The target is an ABC transporter from Pseudomonadota, possibly just one domain of it.

Target sequence: MADDADRRVVIAPAHDPDNSLVSEELPLRANLSVLENIAIVPQYRHNMAYEQAADLAWTLLVRLNRSDCAFKRDPDLSHEERFVAKLLRAVIRAPSIIFIDRPALLLPDTHYPPFVSATLDGVADKINECWIVDYSWNEPLYAPR

Starting minibinder sequence: MKKDSVIKVKVIEEDEDGNIKTKDFSFDLNDEEDVKKLSELLASAPSSYPIIIRFGGILLYKYKKKN

The site centers on a target strand running from C130 to Y135, flanked by helices and loops. The binder's fourth strand pairs with it through backbone hydrogen bonds. All structures here are computed, so read every effect on binding as a prediction rather than a measurement. Each mutant is made from the incumbent, the best design so far.

Problem 1. What does L59N, a polar substitution in the binder's fourth strand, do?

Solution. It is predicted to be tolerated, and the incumbent stays. Leucine lies against target D134, E139 and Y142. Asparagine keeps the backbone bond to D134 and forms hydrogen bonds to target S136 and E139, which may offset the lost packing.

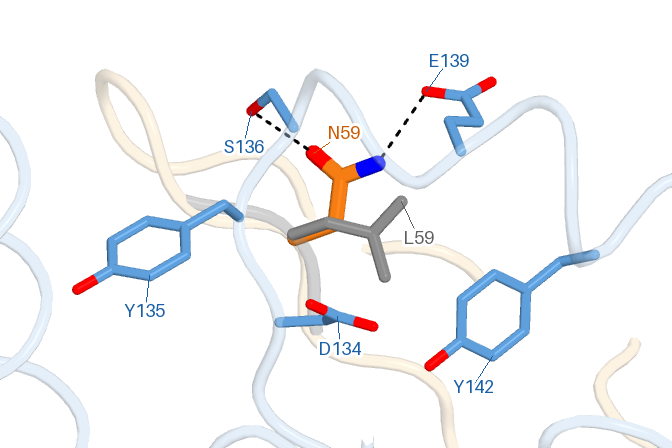
L59N beside target D134, S136, E139 and Y142, with the old side chain gray, the new one orange and target residues blue. These views use one predicted model apiece and draw its polar contacts as dashes; some don't hold up in repeat predictions, and the text doesn't count them.

Problem 2. How do I53T and Y61M, in the third and fourth strands, fare together?

Solution. The mutant comes out behind in the prediction. Threonine loses isoleucine's contact with target W131. Methionine keeps the backbone bond to target I132 but loses the ring's packing against I132 and Y142. Either loss of hydrophobic contact could be responsible.

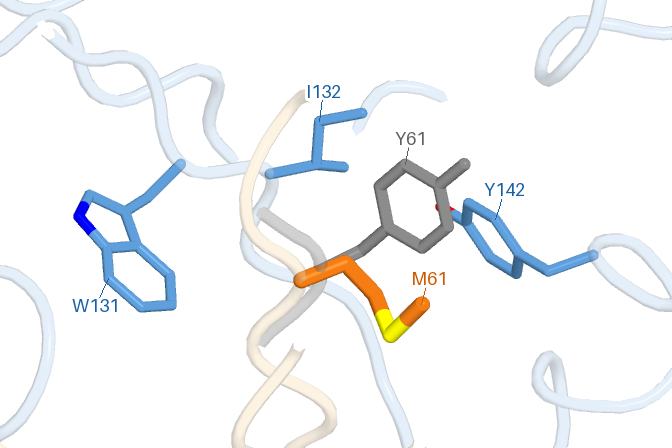
Y61M with target W131, I132 and Y142.

Problem 3. Y63F removes a hydroxyl from the binder's tail. What follows?

Solution. The predicted effect is neutral, so tyrosine stays. Hydrogen bonds to target D121 disappear, while the ring still rests on target L120 and C130, suggesting that the hydroxyl adds little.

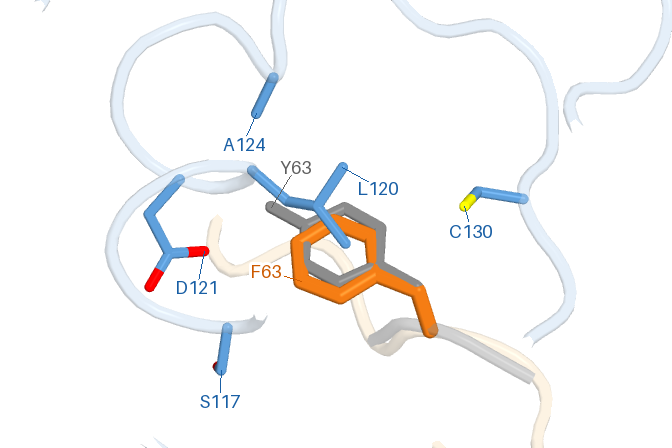
Y63F near target L120, D121 and C130.

Problem 4. What about K65R, farther along the tail?

Solution. The mutant draws level in the prediction and is not kept. Lysine touches target I127 and bonds to its backbone, whereas arginine leans on target A124. Either long, positive side chain seems acceptable.

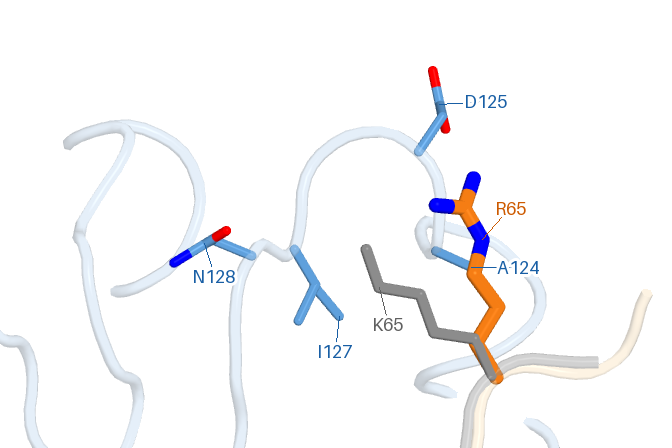
K65R alongside target A124 and I127.

Problem 5. How does I20L, in the second strand, compare?

Solution. It is predicted to be tolerated, without displacing the incumbent. Both isomers offer a nonpolar surface to the ring of target P144.

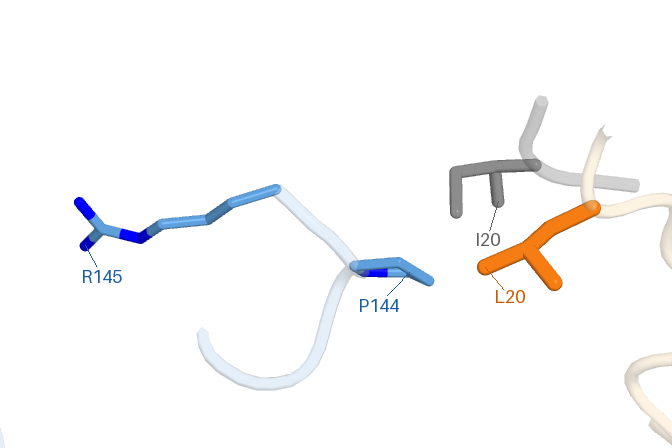
I20L with target P144 and R145.

Problem 6. What does L59M do in the fourth strand?

Solution. Predicted binding is about the same, and leucine remains. Flexible methionine preserves the contacts with target D134, E139 and Y142 and adds S136, without evident benefit.

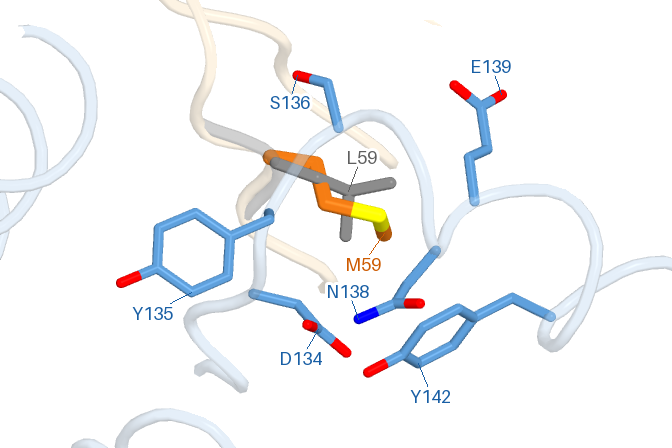
L59M among target D134, S136, E139 and Y142.

Problem 7. K62R exchanges positive side chains in the fourth strand. What is the effect?

Solution. The predicted effect is positive, and this mutant becomes the incumbent. Both residues lie against target W131, though arginine's flat guanidinium group may suit the aromatic ring better. Elsewhere, binder I52 gains contact with target Y142, and binder F55 with target V9, so the benefit could be indirect.

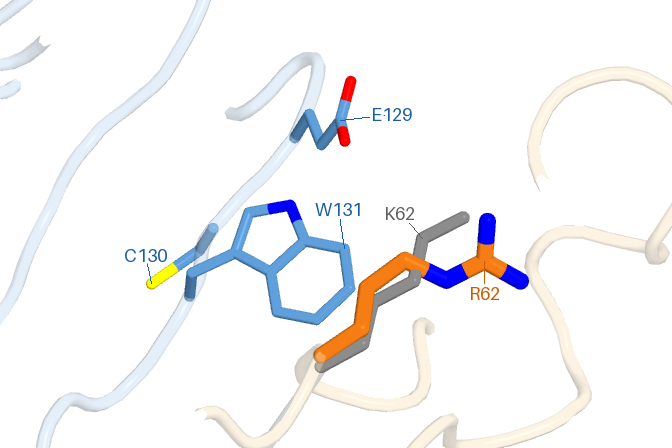
K62R beside target E129, C130 and W131.

Problem 8. How does F55Y, in the third strand, fare?

Solution. The prediction is essentially unchanged, so phenylalanine stays. Either ring covers D6, V9 and V10 on a target helix, and the hydroxyl finds no new partner.

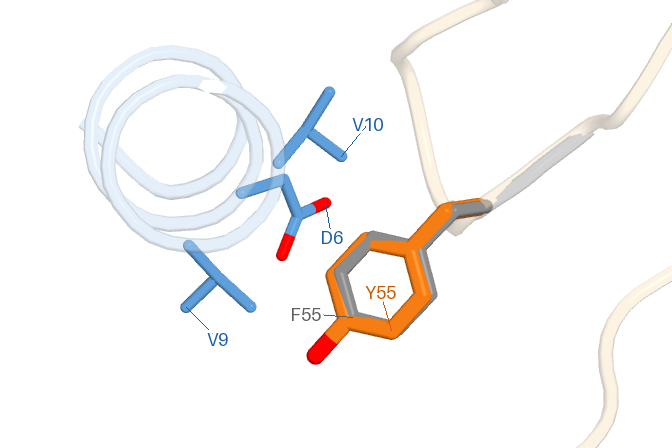
F55Y with target D6, V9 and V10.

Problem 9. What happens when F55N is combined with L59F on the next strand?

Solution. The pair is predicted to be severely damaging. Asparagine only grazes the target helix that binder F55 covered, while binder F59 retains leucine's partners. Binder I12 and I20 also lose target P144. Uncovering the helix's valines is a plausible cause, but strain from the new ring cannot be excluded.

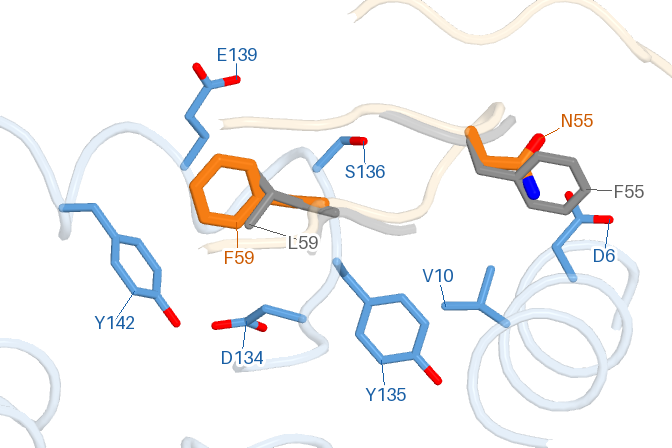
F55N and L59F amid target D6, V10, D134, E139 and Y142.

Problem 10. G57Y adds a side chain to the loop before the fourth strand. What results?

Solution. The predicted effect is neutral, and glycine is retained. Tyrosine preserves glycine's backbone bonds to target S136 and reaches target D3 and W137. Binder G56 and I58 lose their bonds to S136, perhaps canceling the gain.

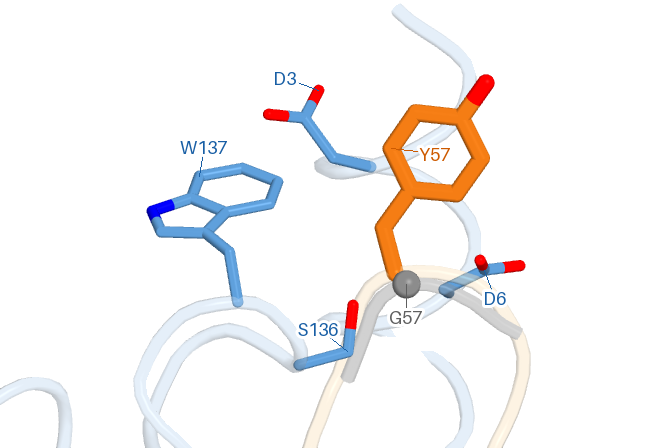
G57Y near target D3, D6, S136 and W137.

Problem 11. And G57I, at the same position?

Solution. This mutant falls far behind in the prediction. No reliable bound arrangement emerges, so contacts cannot explain the result. Since tyrosine fits, size alone is an unlikely cause; isoleucine's branching next to the backbone may disfavor the turn.

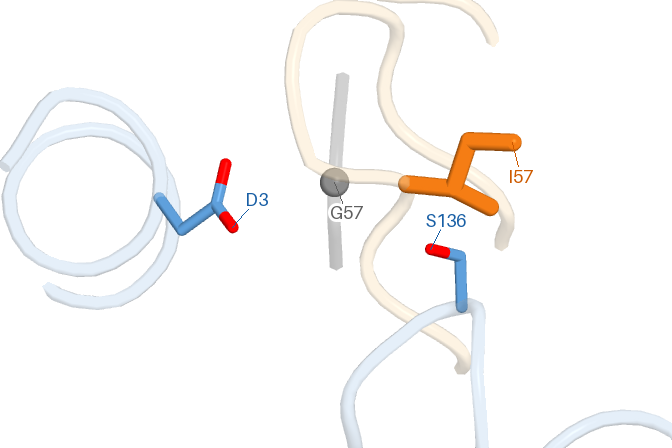
G57I with target D3 and S136.

Problem 12. How do L60M and R62K, both in the fourth strand, perform?

Solution. Their predicted effect is negative. Methionine keeps leucine's contacts with target V10 and W131, and lysine still meets W131, but binder I52 loses target E139 and Y142. Undoing K62R may account for the decline, although methionine's share is unknown.

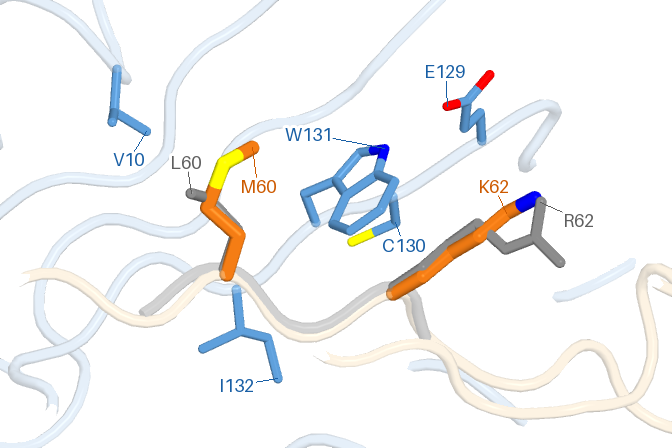
L60M and R62K beside target V10 and W131.

Problem 13. What do I52V in the third strand and Y61F in the fourth do together?

Solution. They are predicted to be damaging. The shorter valine no longer reaches target E139 and Y142. Phenylalanine keeps Y142 and the backbone bond to target I132, but stops packing against I132. Contacts with target P144 also lapse. The interface seems to loosen, and neither mutation can be singled out.

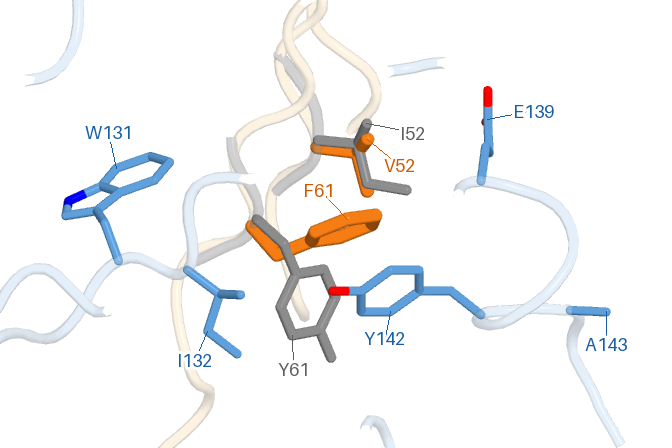
I52V and Y61F near target I132, E139 and Y142.

Problem 14. P50Y and I58W put aromatic rings in the third and fourth strands. How does this mutant compare?

Solution. It comes out ahead in the prediction, and both mutations join K62R in the incumbent. Tyrosine reaches target P144, where proline had no lasting contact. Isoleucine touched target D6, R7, V10 and Y135; tryptophan gives up V10 and a backbone bond to S136, but adds A2, D3, R102 and D134, with a hydrogen bond to the D3 backbone. Broader coverage at either position could explain the gain.

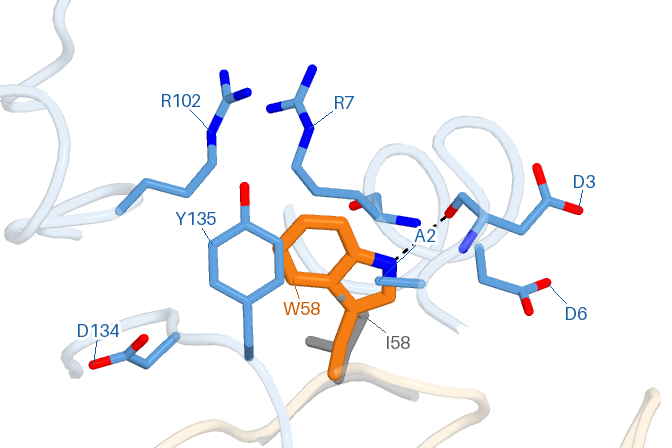
I58W among target A2, D3, D6, R7, R102 and Y135.

Problem 15. What does Y63F do in this incumbent's tail?

Solution. Again it is predicted to be tolerated, and it is not adopted. The bonds to target D121 vanish, while the ring keeps target L120 and C130 and adds S117 and I132. Packing appears sufficient here.

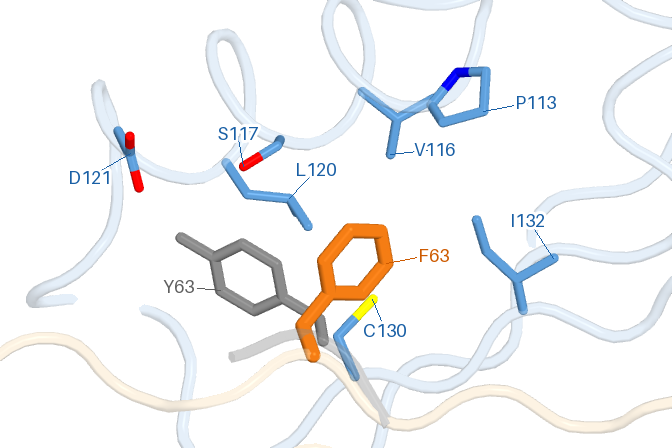
Y63F with target S117, L120, D121, C130 and I132.

Problem 16. W58Y places a smaller aromatic in the fourth strand. What follows?

Solution. The prediction is roughly a tie, so tryptophan stays. Tyrosine holds target A2, D6, R7 and Y135 but loses D3, R102 and D134, suggesting that those extra contacts are dispensable.

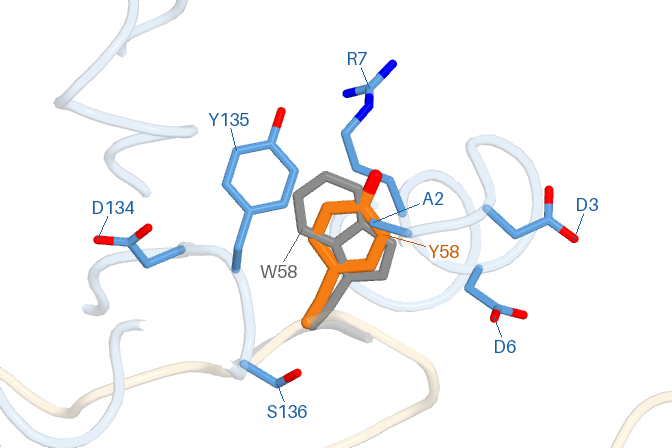
W58Y beside target A2, D3, D6, R7 and Y135.

Problem 17. How does I12P, in the first strand, fare?

Solution. The predicted effect is strongly negative. Proline loses isoleucine's contact with target P144, and binder I20 loses that contact too. Proline restricts the backbone and lacks an amide hydrogen, so it probably distorts the binder's sheet.

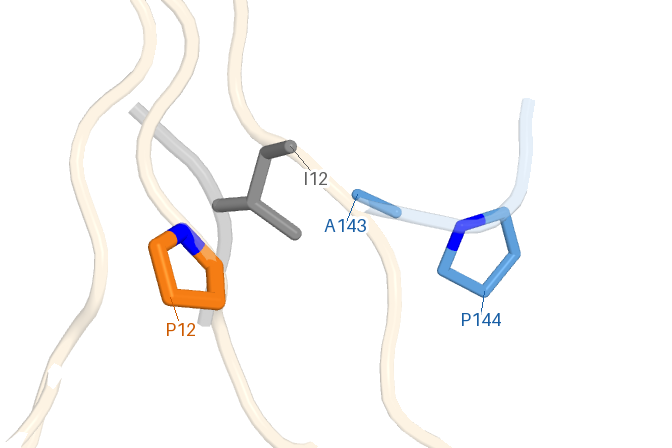
I12P near target A143 and P144.

Problem 18. What does L59M do in the present incumbent's fourth strand?

Solution. It is now predicted to be advantageous and is kept. Methionine retains leucine's partners and adds target Y135 and S136. Binder Y50 also gains target A143, and binder L60 gains target F99. This mutation was neutral in the starting design, so its value apparently depends on the mutations adopted since.

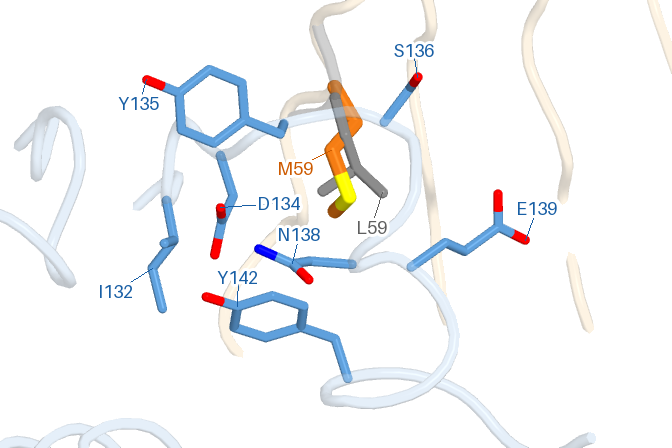
L59M among target D134, Y135, S136, E139 and Y142.

The best design carries P50Y, I58W, L59M and K62R. It comes out far ahead of the start in the prediction, with a confidently modeled interface.

Final sequence: MKKDSVIKVKVIEEDEDGNIKTKDFSFDLNDEEDVKKLSELLASAPSSYYIIIRFGGWMLYRYKKKN

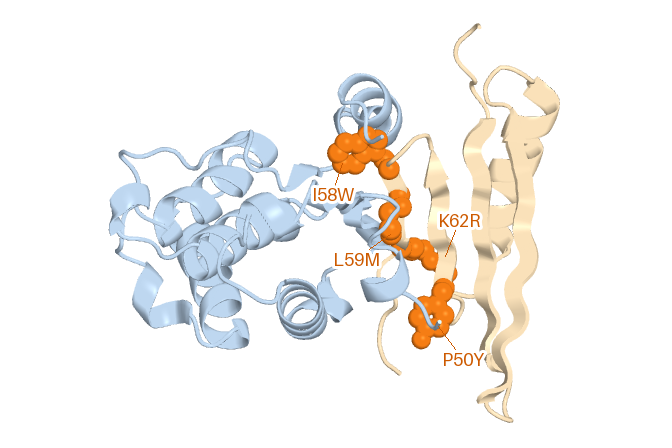
The final complex, with the target pale blue, the binder pale orange and side chains that differ from the start as orange spheres.

The predictions favor a binder whose backbone at positions 57, 59, 61 and 63 pairs with target S136, D134, I132 and C130, surrounded by large packing side chains. Aromatics suit binder positions 55 and 58, against the target's N-terminal helix, and position 63, against target L120; the hydroxyl is optional at 55 and 63. Near target W131, the favored set is binder I53, L60 and R62. Toward target E139 through P144, it is binder Y50, I52 and Y61, with an aliphatic residue at 20 and, in this setting, methionine at 59. Binder K10 and R54 form salt bridges with target E139, though their importance is untested.

The predictions disfavor proline at binder position 12 and isoleucine at 57. They also caution against shrinking binder residues 52, 53, 55 and 61, although that evidence comes only from paired mutations.